Target, ribosome-binding factor A from Planctomycetota: MRRRSLQIASNIQRELQNRLARGLSDPRIKGLITVTRVELSDDLKHAKAFISVMPDQHAKLTMHGLTSATGKLRREVMDRIHIKEMPTLRFVYDEGHKAQMEVMALLEKDRQQREERQPSDAEDPEA

Starting design, a 91-residue minibinder: GDSIDEKARQLIRRFKTNHDEFDSLKKFIEALASKMDDISAEQLYQQMRSVAYAAARQAIENGDDGEEVRSAVKEAMELFIKTLISYAENQ

Predicted structure:
């Protein structure tokens, strides 16, 4: 049971990401859109797709556009994964992913500043 | 298509625990970022690392063993790279 739920969630994530990569006509949908994970309810009837949008300035309108396109996207994913009952689909902005990205960016900026102050510490002072 | 999938698999297969393979992937990301007006190479690196971390965390939380965790990370990174190539081609 748990393995089946994980497999379905993985399949939804993959096919949803593939579909989003081709783009949508709604002008609100912009930026690099990543499906960071899919959570499937225990009864397999409800799927929550977590979304990251880059750059962040496009996030709010993109989430509105994705929400408007939910029915279309659900149908297209259903056609690709060949299950009898496709879960409902809901898009959620991935707040945890955004926070992690901000922390990783700060750590990378700190690392670059240290390397600029001490480039002689490395025989190959690459970025 | 198949060419994009092969490029993604090649890059992930080179990805190990050492930085030599990370440097190759980094250079590939820089080339893709040059085709993008609104996303920097640094942002793409951080997104890729975050996608990999998120996949590992989810697999661990689901009780997957080490091989299953590694497989989940590889699949997530391949999908991200494929998405990135497609996005860059549409710029």
């Amino acid at each position: 049971m748990r393995r089946r739920s994980l497999q379905i969630a993985s399949n939804i994530q993959r096919e949803l990401q593939n579909r989003l990569a081709r783009g949508l006509s709604d002008p609100r949908i912009k930026g690099l859109i990543t499906v960071t994970r899919v959570e499937l309810s225990d009864d397999l009837k409800h799927a929550k797709a977590f979304i990251s949008v880059m750059p962040d300035q496009h996030a709010k309108l993109t989430m509105h556009g994705l929400t408007s396109a939910t029915g279309k996207l659900r149908r297209e994913v259903m056609d690709r994964i060949h299950i009898k009952e496709m879960p409902t689909l809901r898009f959620v902005y991935d707040e945890g992913h955004k926070a992690q990205m901000e922390v990783m960016a700060l750590l990378e900026k700190d690392r670059q500043q240290r390397e600029e102050r001490q480039p002689s510490d490395a025989e190959d002072p690459e970025a | 298509g198949d060419s994009i999938d092969e490029k993604a698999r090649q890059l992930i297969r080179r990805f190990k625990t050492n930085h030599d393979e990370f440097d190759s992937l980094k250079k590939f990301i820089e080339a893709l970022a040059s085709k993008m007006d609104d996303i920097s190479a640094e942002q793409l690196y951080q997104q890729m690392r975050s996608v990999a971390y998120a996949a590992a965390r989810q697999a661990i939380e689901n009780g997957d063993d080490g091989e299953e965790v590694r497989s989940a990370v590889k699949e997530a990174m391949e999908l991200f790279i494929k998405t990135l190539i497609s996005y860059a081609e549409n710029q």

The binder's third helix lies against the target's strand residues Thr34, Ser52 and Met54 and its helical residues His97, Met101 and Met104. The binder's fourth helix meets the target's Arg14, Gln17, Asn18, Ala21 and Leu32. Every structure and binding outcome here comes from computation, not measurement. Each design mutates the baseline, the best binder so far, and is compared with it.

The first design puts arginine in place of the binder's Asn90, and one would expect this variant to bind the target more tightly. Asn90, on the fourth helix, only grazes the target's Ala21, whereas arginine lies against Arg22 and Gly23. Its reach probably matters more than its charge, since the target's Arg22 is also positive. Arg90 joins the baseline.

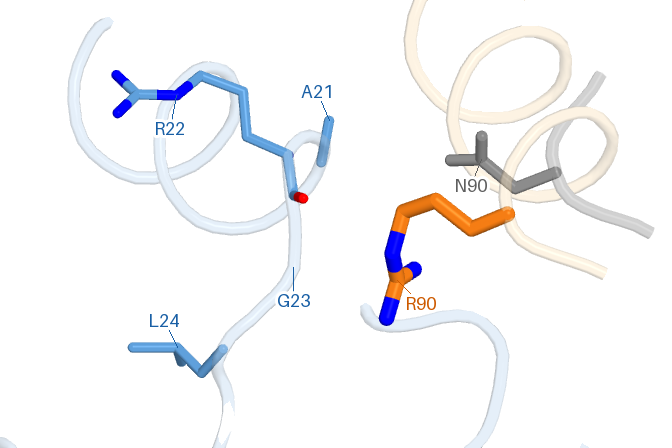
Arginine in place of Asn90 near the target's Ala21, Arg22 and Gly23, with the old side chain gray, the new one orange and target residues blue. Throughout, dashed lines are the polar contacts of just the one model drawn; the discussion ignores those that don't recur across predictions.

With tyrosine in place of Ser50 and histidine in place of Asn62, the complex is predicted to strengthen. Ser50, on the third helix, hydrogen-bonds to the target's His97 and touches Met101. Tyrosine spreads across Thr36, Asp94, Gly96, His97 and Gln100, hydrogen-bonding to Asp94 and the His97 backbone. His62 rests on the target's Leu6, as asparagine did. A large ring with a polar tip plausibly suits the partly polar surface around position 50, though the pairing prevents assigning credit. Both mutations are kept.

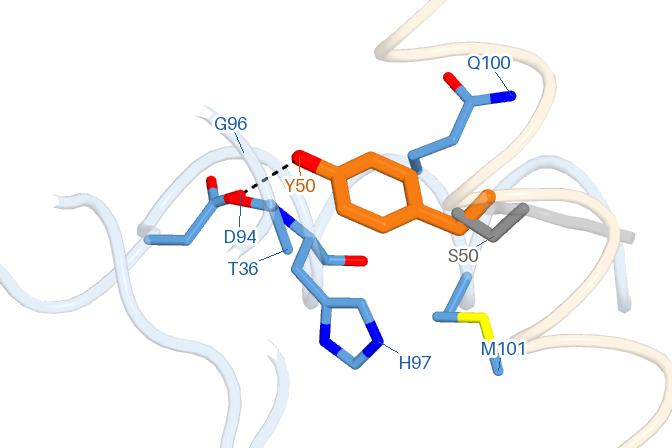
Tyrosine in place of Ser50 among the target's Thr36, Asp94, His97 and Gln100.

Glutamate in place of Gln47, together with aspartate in place of Ser86, is computed to be neutral for binding. Glu47 preserves glutamine's hydrogen bonds to the target's Thr34, Ser52 and His97, and Asp86 touches Ala21 as serine did. The binder's Tyr50 loses its bond to the His97 backbone without evident cost. The baseline stands.

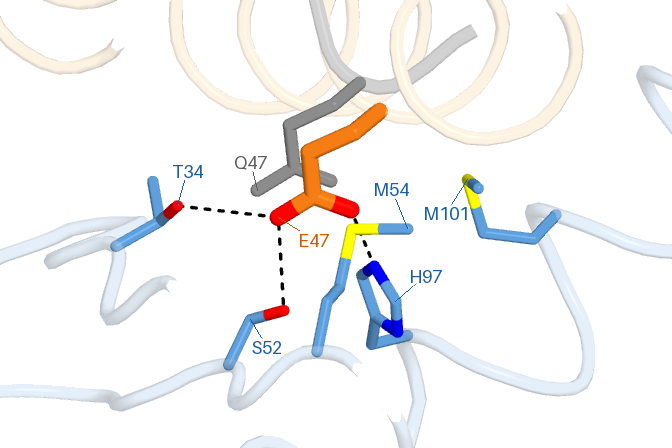
Glutamate in place of Gln47 beside the target's Thr34, Ser52, Met54 and His97.

One would expect a design with phenylalanine in place of Gln10 and asparagine in place of Ala54 to bind more tightly than the baseline. Position 10, on the first helix, makes no lasting target contact either way. Ala54, on the third, just brushes the target's Thr36, while asparagine's amide hydrogen-bonds to that residue's backbone. This bond is the likelier source of the gain, which comes even though the binder's Arg57 now lies near the like-charged Arg37 of the target. Both mutations carry forward.

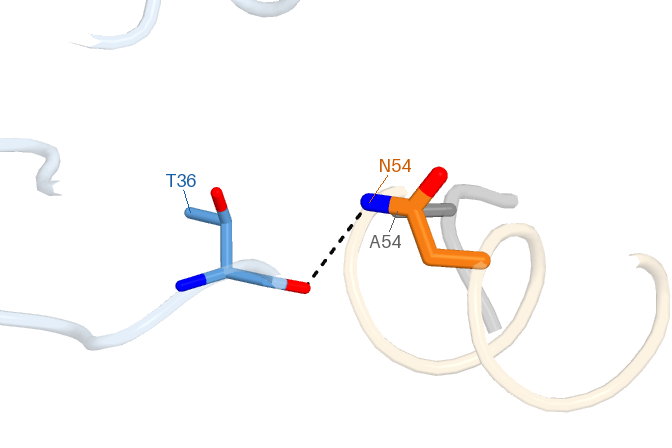
Asparagine in place of Ala54 next to the target's Thr36.

Given tyrosine in place of Leu79 and isoleucine in place of Leu84, both on the fourth helix, the modelled complex weakens greatly. Leu79 packs against the target's Arg14 and Gln17; tyrosine trades Gln17 for Asn18. Ile84 scarcely reaches the target's Leu32, where leucine sat snugly. The binder's Thr83 also loses Gln17, and Tyr50 its bond to the His97 backbone. A bulkier ring or a branch nearer the backbone may unsettle this helix's fit. Neither mutation is kept.

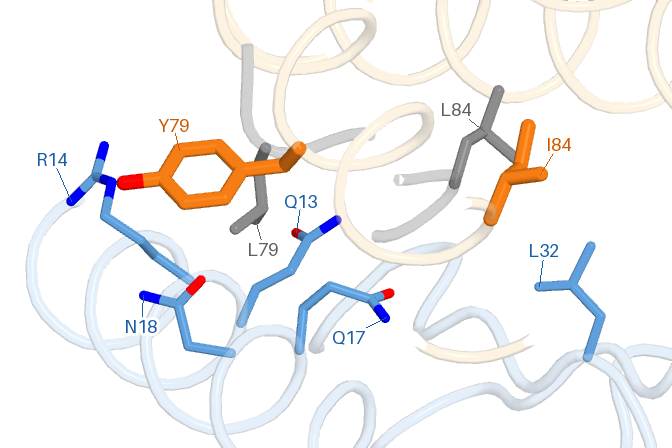
Tyrosine in place of Leu79 and isoleucine in place of Leu84, with the target's Arg14, Gln17, Asn18 and Leu32.

Isoleucine in place of Leu79, with serine in place of Tyr87, is predicted to be strongly unfavorable for binding. Ile79 retains leucine's partners, but serine gives up the ring's packing on the target's Gly31 and most of it on Leu32. The binder's Ile39 loses Leu32 too, and Tyr50 shifts from Asp94 and the His97 backbone toward Met101. Uncovering the hydrophobic Leu32 is a plausible cause, although neither mutation is tested alone. The baseline is unchanged.

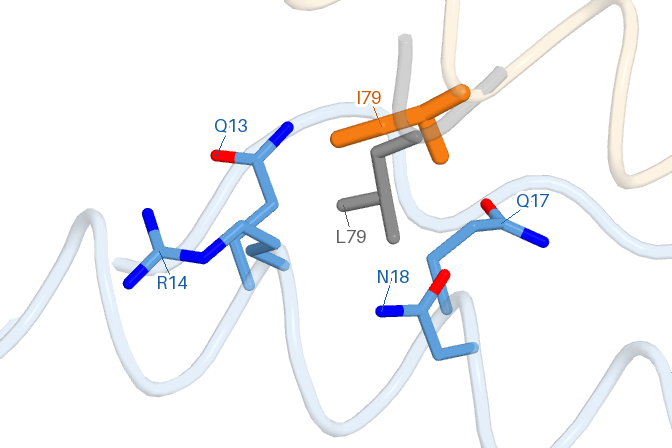
Isoleucine in place of Leu79 facing the target's Gln13, Arg14, Gln17 and Asn18.

With leucine in place of Asp64 and arginine in place of Ala72, one would expect tighter binding. Neither original residue holds a steady target contact. Leu64, in a loop, now packs against the target's Arg3 and Leu6, and Arg72 reaches Leu6 from the fourth helix. Their aliphatic carbons probably help bury that leucine. The like-charge approach between the binder's Arg57 and the target's Arg37 also disappears. Both enter the baseline.

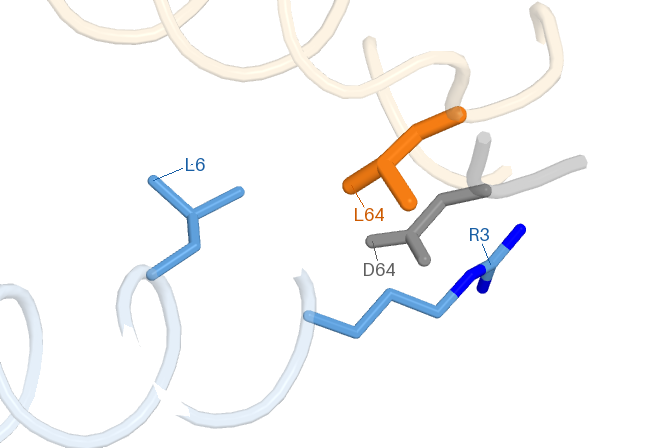
Leucine in place of Asp64 by the target's Arg3 and Leu6.

Owing to leucine in place of Tyr50 and glutamate in place of Tyr87, the predicted complex weakens sharply. Leu50 only skims the target's His97 and Gln100, losing tyrosine's broad packing and its hydrogen bond to Asp94. Glu87 still touches Leu32 but leaves Gly31, and sets a charge beside a hydrophobic side chain. Either loss could explain the drop, and both tyrosines stay.

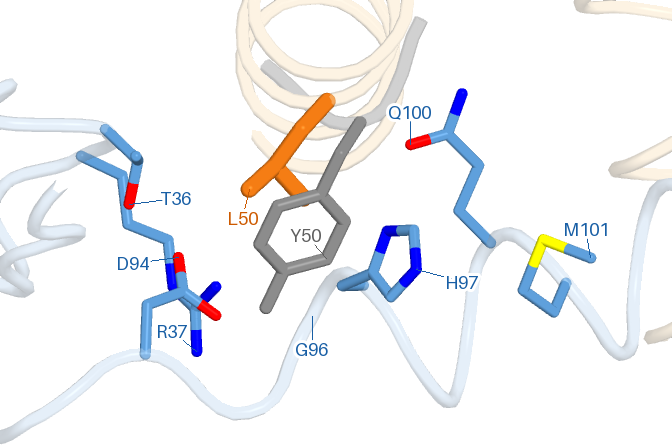
Leucine in place of Tyr50 amid the target's Thr36, Asp94, His97 and Gln100.

Glutamate in place of Gln47, now alone, is neutral for predicted binding. It keeps the hydrogen bonds to the target's Ser52 and His97, adds one to Thr34, and still packs on Met54. These partners seem to accept an amide or a carboxylate of the same length. Gln47 remains.

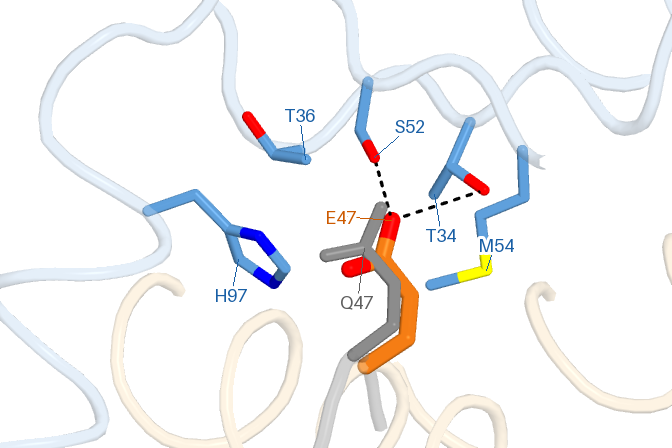
Glutamate in place of Gln47 near the target's Thr34, Ser52 and His97.

One would expect leucine in place of Arg9, combined with glutamate in place of Gln47, to leave the binder holding the target just as tightly. Glu47 behaves as before. Leu9, on the first helix, gains packing on the target's Met104 and Leu107, where arginine had no steady contact. The contacts do not explain why this brings no gain, and neither mutation is adopted.

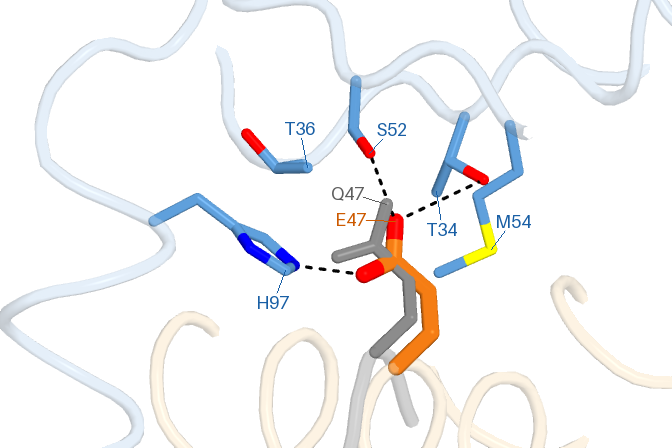
Glutamate in place of Gln47, with the target's Thr34, Ser52, Met54 and His97.

With alanine in place of Glu89, the modelled complex holds as before. Neither side chain at this fourth-helix position engages the target, so removing the charge appears immaterial. Glu89 stays.

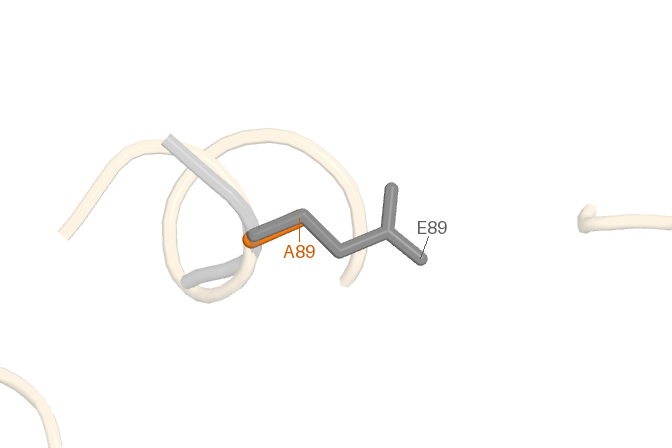
Alanine in place of Glu89, with no target residue close enough to draw.

Methionine in place of Lys16 is computed to be neutral for binding. This loop position has no persistent target contact, whether charged or hydrophobic, and the baseline keeps lysine.

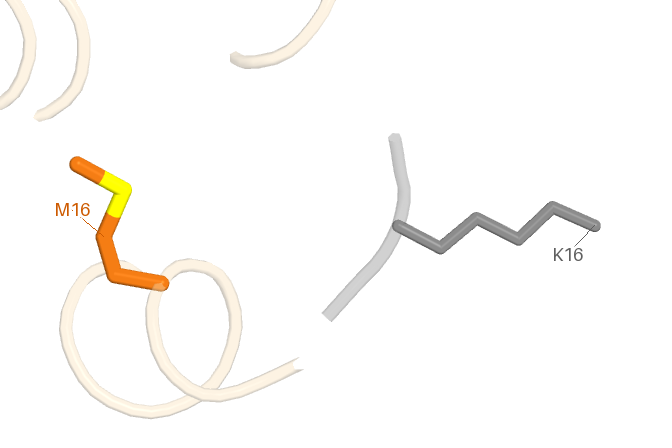
Methionine in place of Lys16, with the old binder laid onto the new pose and no target residue near enough to show.

A design with tyrosine in place of Phe22 would be expected to bind about as tightly as the baseline. Neither ring, on the second helix, makes steady contact with the target, so the added hydroxyl finds no partner there. Phe22 is retained.

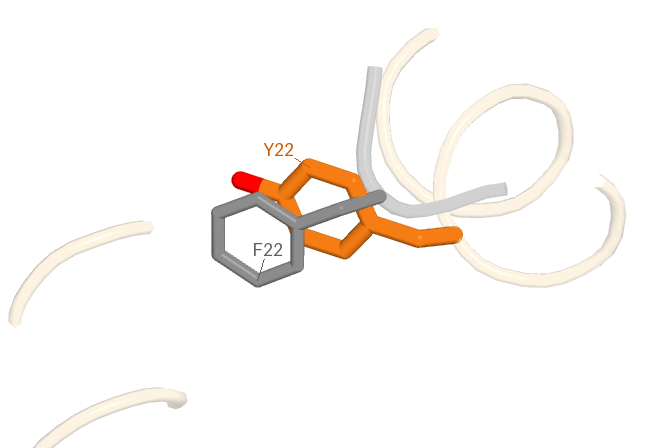
Tyrosine in place of Phe22, with no target residue within drawing range.

When asparagine in place of Thr17 accompanies tyrosine in place of Phe22, the predicted complex is about as strong as before. Tyr22 again stays off the interface. Asn17, in a loop, brushes the target's terminal Glu126 and Ala127, which threonine did not, but apparently too lightly to matter. Neither is kept.

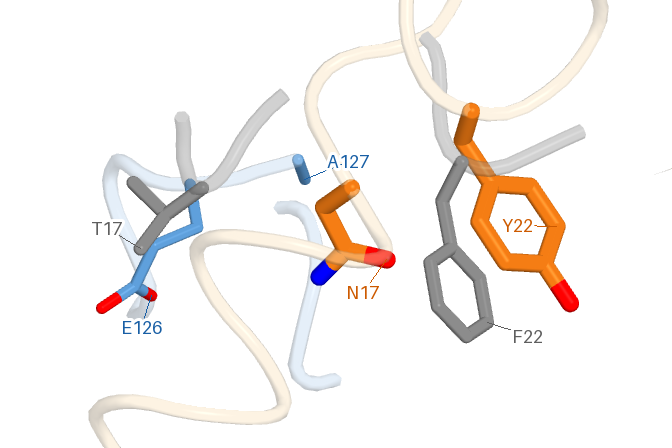
Asparagine in place of Thr17 and tyrosine in place of Phe22, with the target's Glu126 and Ala127 and the old binder laid onto the new pose.

Threonine in place of Gln58, with isoleucine in place of Ser86, is predicted to be neutral for binding. The shorter Thr58 loses glutamine's hydrogen bond to the backbone of the target's Val38 and only grazes Leu6, while the binder's Asn54 stops packing on Arg37. Ile86 rests on Ala21 like serine. The lost contacts may be dispensable, or isoleucine may offset them. The baseline stands.

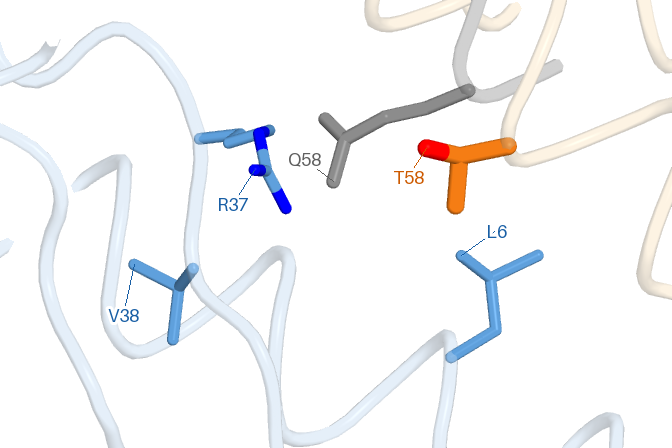
Threonine in place of Gln58 near the target's Leu6, Arg37 and Val38.

One would expect leucine in place of Gln46 to give much the same affinity. Glutamine, on the third helix, packs against the target's Met101, and leucine adds Met104. The hydrophobic match looks sensible, so the contacts leave the flat result unexplained. Gln46 stays.

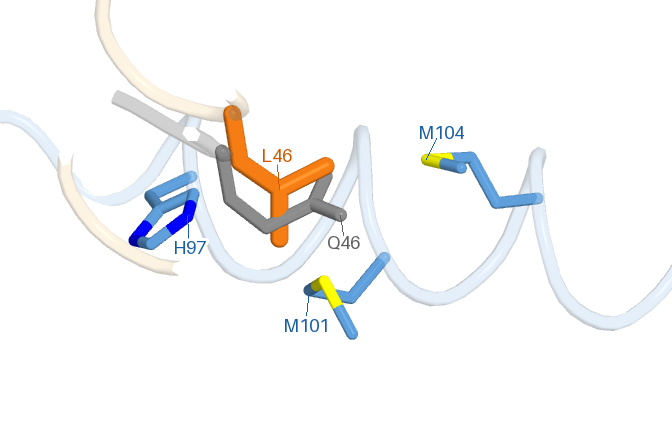
Leucine in place of Gln46 beside the target's His97, Met101 and Met104.

The best design overall carries Phe10, Tyr50, Asn54, His62, Leu64, Arg72 and Arg90, and is predicted to bind far better than the start, with a confidently modelled interface.

Its sequence: GDSIDEKARFLIRRFKTNHDEFDSLKKFIEALASKMDDISAEQLYQQMRYVAYNAARQAIEHGLDGEEVRSRVKEAMELFIKTLISYAERQ

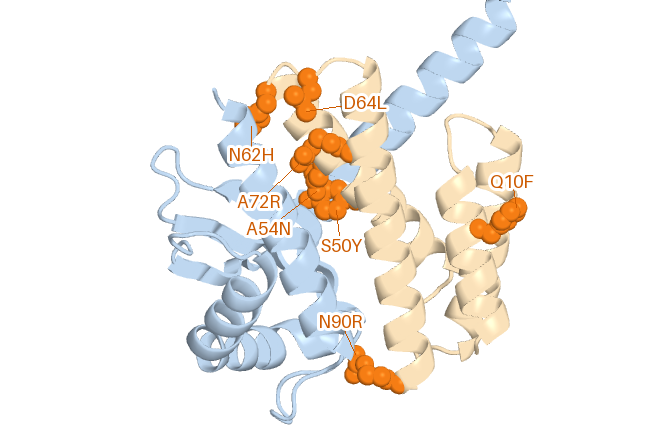
The whole final complex, with the target pale blue, the binder pale orange and side chains that differ from the start as orange spheres.

Against this target, the predictions favor a third helix that combines broad packing with hydrogen bonds: tyrosine at binder position 50 between the target's Thr36, Asp94 and His97, glutamine or glutamate at 47 for Ser52 and His97, and asparagine at 54 for the Thr36 backbone. They favor side chains with aliphatic reach at 64 and 72 around the target's Leu6, and arginine at 90 near Ala21. On the fourth helix, they favor Leu79 against the target's Arg14 and Gln17, with Leu84 and Tyr87 covering Leu32.

Because most of these preferences come from paired mutations, individual contributions remain uncertain. The changes to avoid are those that strip away the tyrosine rings at 50 and 87 or reshape the leucines at 79 and 84. Positions 46 and 86 appear tolerant, and the mutations tried away from the interface at 16, 22 and 89 offer no predicted gain.